A tryptophan in a loop near the N terminus marks one edge of the site considered here, a surface of helices and loops on a helix-turn-helix domain containing protein from an uncultured Caudovirales phage. The binder is a 126-residue nanobody. All complexes are computer models, and every binding outcome is a prediction drawn from them, not a measurement.

Target sequence: MSARARATDPWTSMDAAMRVATQPLKSRILYLFEEHRYPLTDEQLIALYRKQAISYRWSLASDSGIRSRRSELVDEGELIDTGRTELTVSGRHTTLWGLPWLLS

Starting nanobody: DVQLVESGGGLVQAGGSLRLSCAASGFSFRYTDMYWGRQAPGKGREWVSGINYDGSVTAYASSVKGRFTISRDNAKNTLYLQMNNLKPEDTALYYCVKLRPPGPYLGPLDDSYYYWGQGTQVTVSS

Computed backbone of the complex, before any changes:
């Protein structure tokens, strides 16, 4: 059995080049809001990320990294404070964040 | 829901130019890597070009490099392909493409990981 020759077709090369381009955590967070379609707290977003990272074969992200990227997305207007809150398990109120174009 | 709507195809003589557009909606275009693919009659789908979310990285199939230019306008949610010096072998249905969930992925991908538009026909006569 001969050694398998490396694939050199343009599809393989182009896909590999695009895989090394940045795939920022922000794009994954936005995708989770898009697929979920309802507002999420940070705790819910973090839990959803951990669950879906297995399915989507994503790298791990820290809780603080997810919160920081979510905060930046809010500053940019990609996510908004919905004006609603939920109670945590400890009884604290936390903000529900959402996609502005899904909330109207 | 994700929609990718291509336009700008047509019939053109060899050596001519066309500019394809893809209007995107139903997802955060600004943070999404985008691709052009094509399918010639009787052939499988092939990647033509790709561009990352902010336009800082582009890639091209060797058959189109130097002739085609991918670009994006994130304010207009639009992807472009400028095609110059067209050849008959460029005749194909051209597709706007995005990854279904964003990467990076571990391991190879198949077509089920992509959303494809309906396509716009490009026909290059000799």
């Amino acid at each position: 059995m001969s050694a398998r020759a490396r694939a050199t077709d343009p599809w393989t090369s182009m896909d590999a080049a695009m895989r090394v381009a940045t795939q920022p955590l922000k794009s994954r967070i936005l995708y989770l809001f898009e697929e979920h379609r309802y507002p999420l707290t940070d705790e819910q977003l973090i839990a959803l990320y951990r669950k879906q990272a297995i399915s989507y074969r994503w790298s791990l992200a820290s809780d603080s990294g997810i919160r920081s990227r979510r905060s930046e997305l809010v500053d940019e207007g990609e996510l908004i404070d919905t004006g609603r809150t939920e109670l945590t398990v400890s009884g604290r109120h936390t903000t529900l964040w959402g996609l502005p174009w899904l909330l109207s | 829901d994700v929609q990718l709507v291509e336009s700008g195809g047509g019939l053109v003589q060899a050596g001519g130019s066309l500019r394809l557009s893809c209007a995107a909606s139903g997802f955060s275009f600004r943070y999404t890597d985008m691709y052009w693919g094509r399918q010639a009659p009787g052939k499988g789908r092939e990647w033509v070009s790709g561009i990352n979310y902010d336009g800082s990285v582009t890639a091209y199939a060797s058959s189109v490099k130097g002739r085609f230019t991918i670009s994006r306008d994130n304010a207009k949610n639009t992807l472009y392909l400028q095609m110059n010096n067209l050849k008959p072998e460029d005749t194909a249905l051209y597709y706007c493409v995005k990854l279904r969930p964003p990467g990076p992925y571990l391991g190879p991908l198949d077509d089920s990981y992509y959303y494809w538009g309906q396509g716009t026909q490009v026909t290059v006569s000799s």

Numbering runs sequentially along each chain, without an antibody scheme. Each step makes one substitution in the incumbent, the best design so far, and is judged against it.

Step 1 makes L106W in CDR3, where the leucine only grazes target R57. Predicted binding is essentially unchanged. The tryptophan packs on target W11, but binder D33 loses target M18 amid other rearrangements, so gains and losses may cancel. The starting design remains the incumbent.

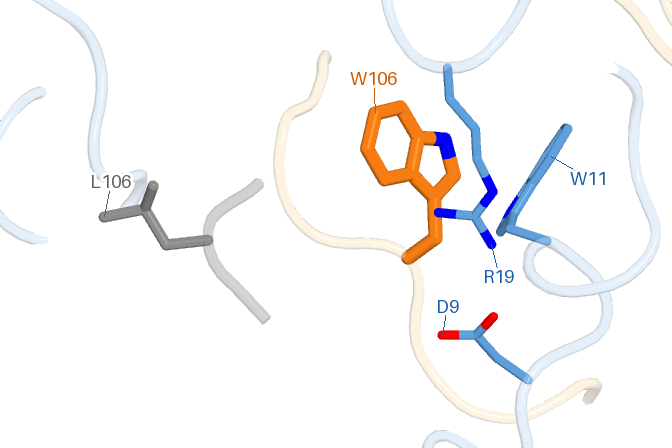
L106W near target D9, W11 and R19, with the old binder laid onto the new pose, the old side chain gray, the new one orange and target residues blue. In every panel, a dashed line is a polar contact in that particular model; only those that persist from model to model count as bonds in the text.

Step 2, G50F, replaces a CDR2 glycine that lightly touches target M14 and M18. The variant is superior by the score and becomes the incumbent. The pose shifts: binder Y35 gains target W11, while binder D33 and Y35 both lose M18. The new ring itself only brushes M14, so the contacts do not readily explain the gain.

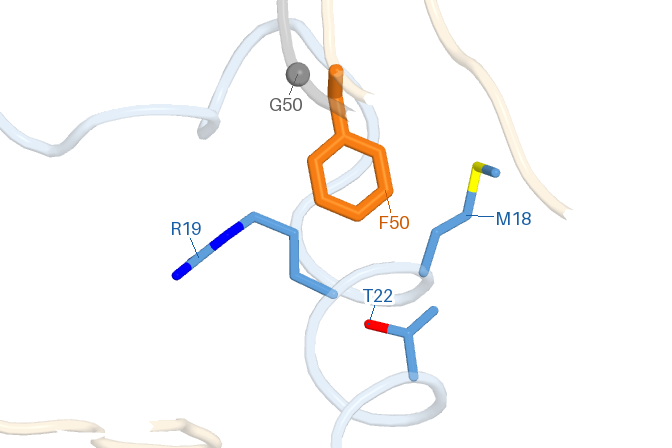
G50F with target M18, R19 and T22.

In step 3, P102T alters a CDR3 proline that packs on target Q23, S27, R28, Y31 and W58 and makes a backbone hydrogen bond to W58. The score hardly moves, and proline stays. Threonine has only a backbone hydrogen bond to Q23, but new salt bridges from binder D1 and K98 to target R37 and E34, respectively, may compensate.

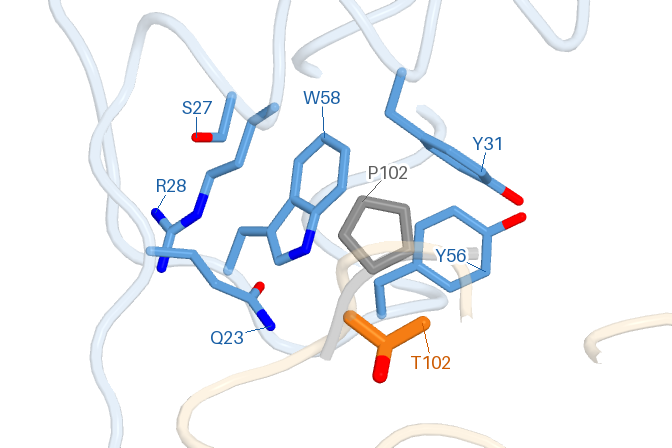
P102T with target Q23, S27, R28, Y31, Y56 and W58.

Step 4 introduces Y31T in CDR1. This binder tyrosine packs on target K26, S27, L30, L73 and E78, and hydrogen-bonds to E76 and, through its backbone, to S27. The substitution is predicted to diminish binding greatly and is discarded. The variant cannot be placed with confidence, probably because threonine is too short to span these partners.

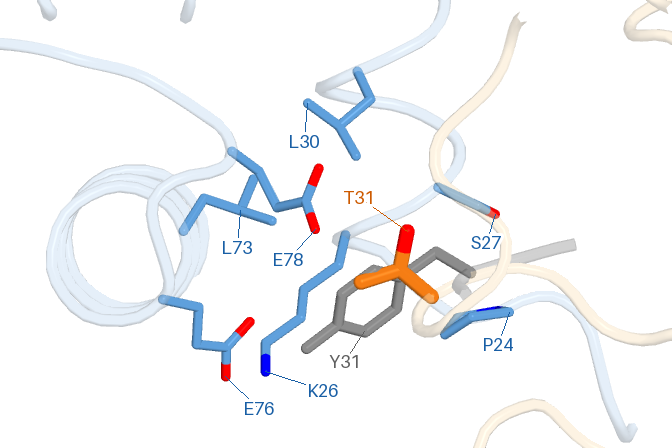
Y31T with target K26, S27, L30, L73, E76 and E78.

Step 5 tests R30Y at a CDR1 arginine that forms a salt bridge with target E76. The result is inferior by the score, so arginine is kept. In a shifted pose, tyrosine merely skims target E78. A neutral ring presumably suits this pair of glutamates less well than a positive charge.

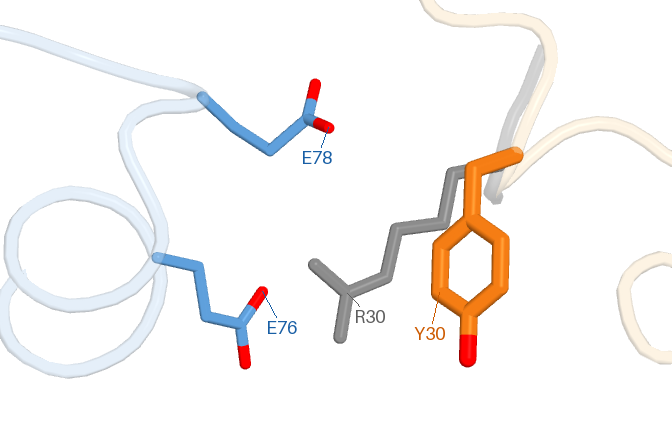
R30Y with target E76 and E78.

Step 6 is D33L, at a CDR1 aspartate that packs against and hydrogen-bonds to target Q23. Predicted binding holds level, and the incumbent stands. The pose moves and leucine finds no lasting partner, suggesting that the aspartate's bond is dispensable.

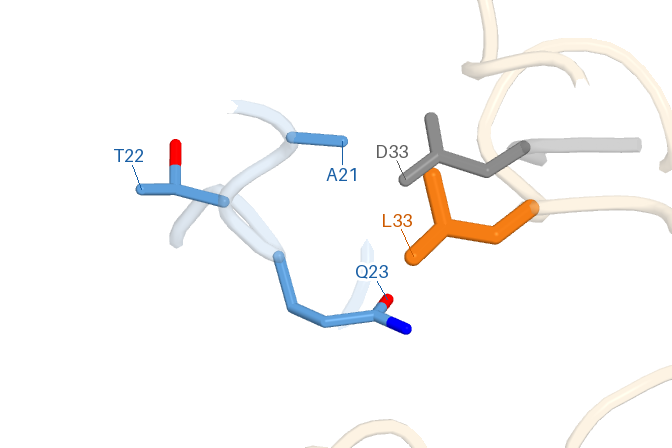
D33L with target A21, T22 and Q23.

In step 7, L99A shortens a CDR3 leucine in faint contact with target R19. The variant is comparable by the score and is not adopted. Alanine makes no consistent target contact, and the lost touch appears to matter little.

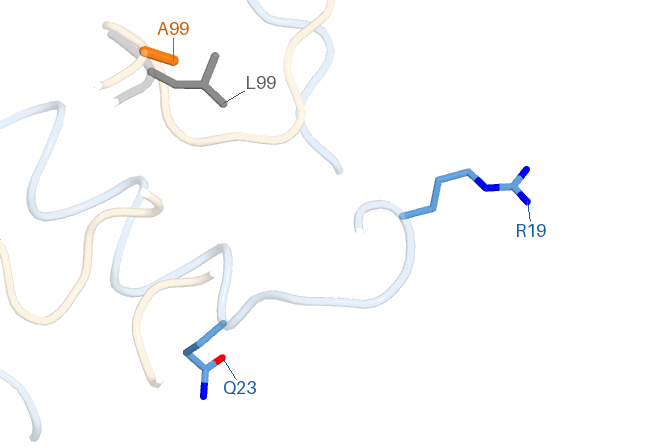
L99A with target R19 and Q23.

Step 8, T58R, changes a CDR2 threonine with no stable target contact. No appreciable change in binding is predicted, and threonine remains. Although the pose shifts and binder D1 pairs with target R37, the arginine also lacks a partner, which probably explains the indifference.

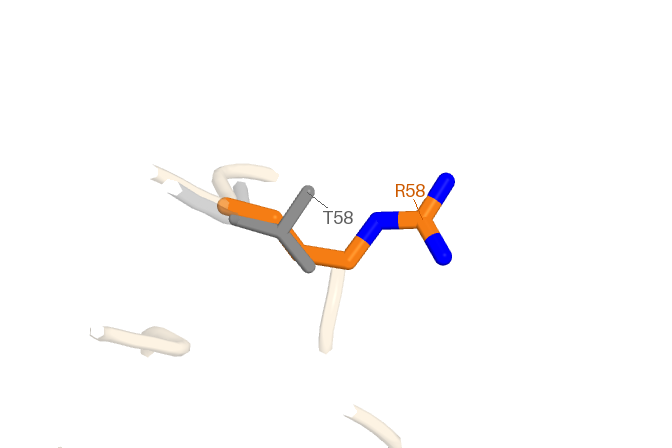
T58R, with no target residue close enough to be drawn.

Step 9 makes S28E in CDR1. The serine packs on target L30 and hydrogen-bonds to target E34 through both backbone and side chain. This variant is far inferior by the score and is dropped. Modeling yields no reliable pose; a longer, negative side chain plausibly crowds the site and repels E34.

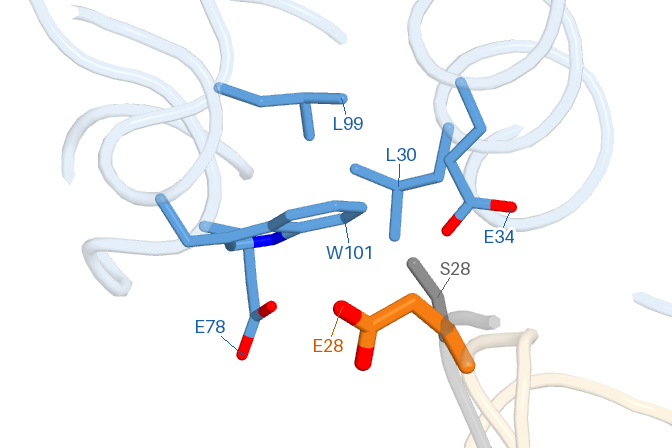
S28E with target L30, E34 and E78.

Step 10, S28G, removes the same serine's side chain, which meets target L30 and E34. The change is predicted to diminish binding, though less severely than glutamate, and serine is retained. Glycine keeps the backbone bond to E34 but loses the other bond and the L30 packing, implying that the small side chain contributes.

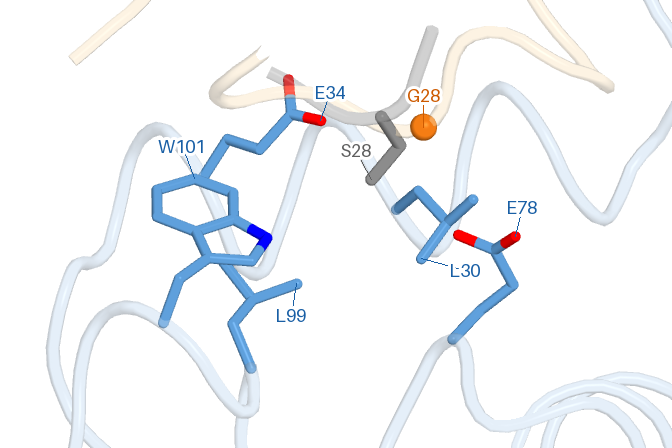
S28G with target L30, E34 and E78.

In step 11, G26R replaces a CDR1 glycine at the fringe of target W101. The score is much the same, leaving the incumbent in place. Arginine packs on W101, the pose shifts, and binder Y35 regains target M18, yet these additions bring no evident benefit.

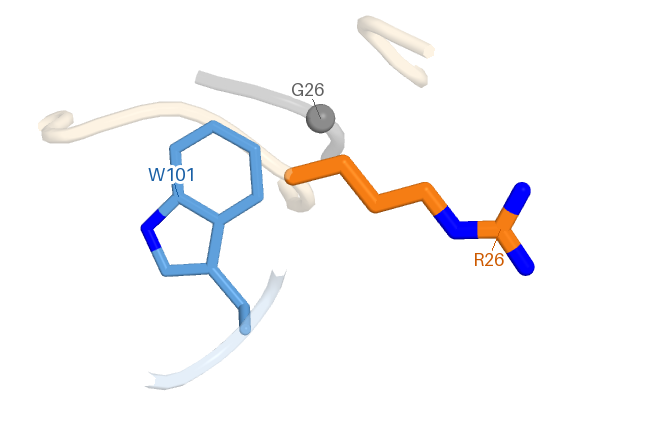
G26R with target W101.

Step 12 applies Y31D to the binder tyrosine that lies against target K26, S27, L30, L73 and E78 and bonds to E76. Predicted binding falls sharply, and tyrosine stays. As with threonine, no dependable pose emerges. Loss of the large ring is the likely common cause, and aspartate may also be repelled by the two glutamates.

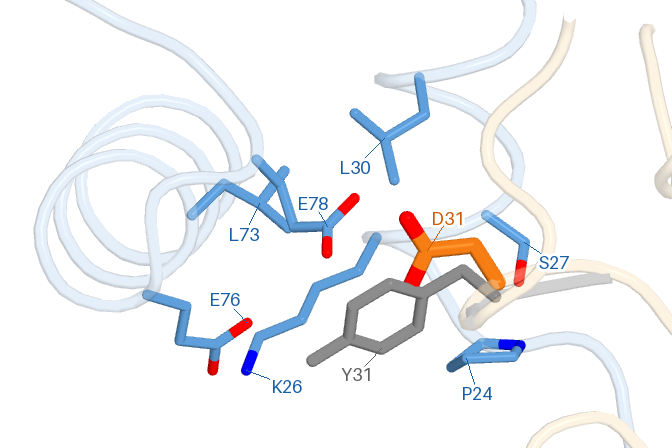
Y31D laid onto the earlier design's pose, with target K26, S27, L30, L73, E76 and E78.

Step 13 tests Y114R in CDR3, where the tyrosine just reaches target W11. The variant ties approximately with the incumbent by the score and is set aside. Arginine packs on W11 and forms a salt bridge with target D9, while binder Y35 gains target M14. The contacts leave the lack of improvement unexplained.

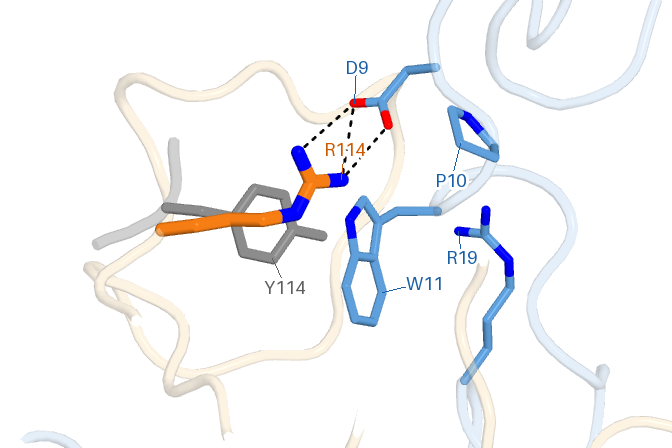
Y114R with target D9, P10, W11 and R19.

Step 14, P101R, exchanges a CDR3 proline that rests on target Y31 and Y56. It is predicted to boost binding and is carried forward alongside G50F. Arginine packs on the same two rings, and in the shifted pose binder Y35 recovers target M18. That recovery brought no gain in step 11, so a cation–π attraction to the tyrosines is a plausible, unproven alternative.

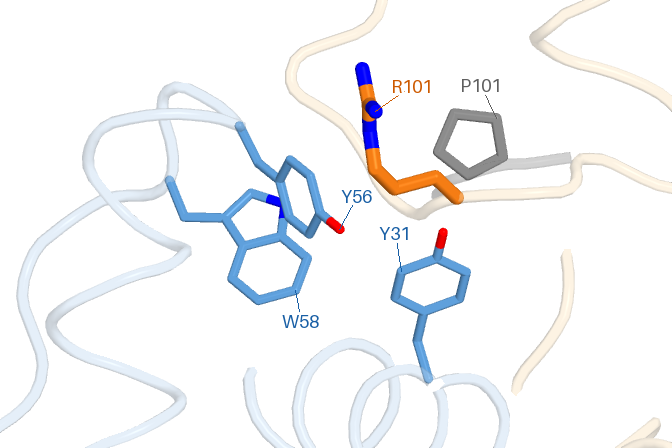
P101R with target Y31, Y56 and W58.

Step 15 introduces S28L at the binder serine that touches target L30 and bonds to E34. The design is markedly inferior by the score and is not kept. Leucine packs on target L30 and E78 but makes neither bond to E34. The pose shifts, and despite new contacts from binder R30 and D33, binder Y31 loses E78 and Y35 loses M18. Together, the three variants suggest that this position needs a small hydrogen-bond donor.

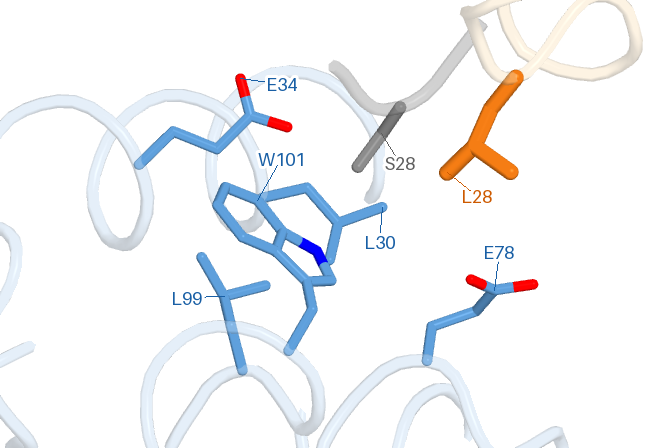
S28L with target L30, E34 and E78.

Step 16 makes Y105H at a CDR3 tyrosine with no persistent target contact. A large boost in binding is predicted, and the variant becomes the incumbent. Histidine packs on target M18 and A21 and hydrogen-bonds to Q23; binder L106 gains target R19 as binder P104 releases R57. The smaller, polar ring probably fits where tyrosine could not settle.

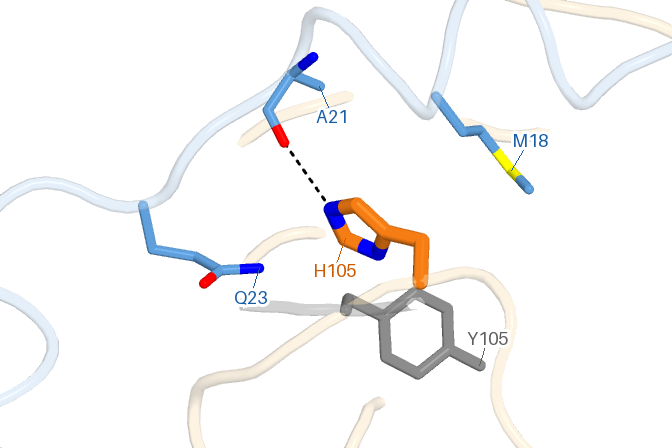
Y105H with target M18, A21 and Q23.

The best design overall combines G50F, P101R and Y105H. It is far superior to the start by the score, and its interface is modeled with confidence. Here binder F50 also packs on target M18 and A21, while binder S28 keeps its L30 packing and only its backbone bond to E34.

Final nanobody: DVQLVESGGGLVQAGGSLRLSCAASGFSFRYTDMYWGRQAPGKGREWVSFINYDGSVTAYASSVKGRFTISRDNAKNTLYLQMNNLKPEDTALYYCVKLRRPGPHLGPLDDSYYYWGQGTQVTVSS

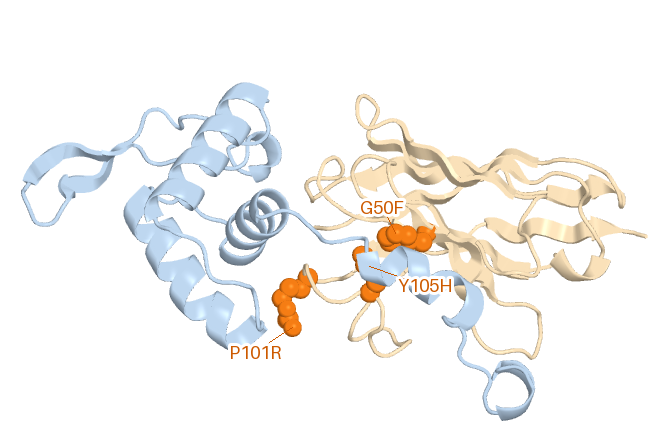
The whole final complex, with the target pale blue, the binder pale orange and side chains that differ from the start as orange spheres.

Against this target, the predictions favor a CDR1 with a small polar serine at position 28 beside target L30 and E34, a positive arginine at 30 for target E76 and E78, and a large tyrosine at 31 spanning target K26, S27, L30 and L73. They also favor phenylalanine at binder position 50 and histidine at 105 around target M18 and A21, with the histidine bonding to Q23, and arginine at binder 101 against target Y31 and Y56. Binder W47 and P102 pack broadly, although the former is untested and the latter tolerates threonine. Added contacts with target D9, W11 or W101 bring no predicted gain by themselves. The changes to avoid are shortening binder Y31, removing the charge of R30, and enlarging or stripping the side chain of S28, with acidic replacements at 28 and 31 among the most unfavorable.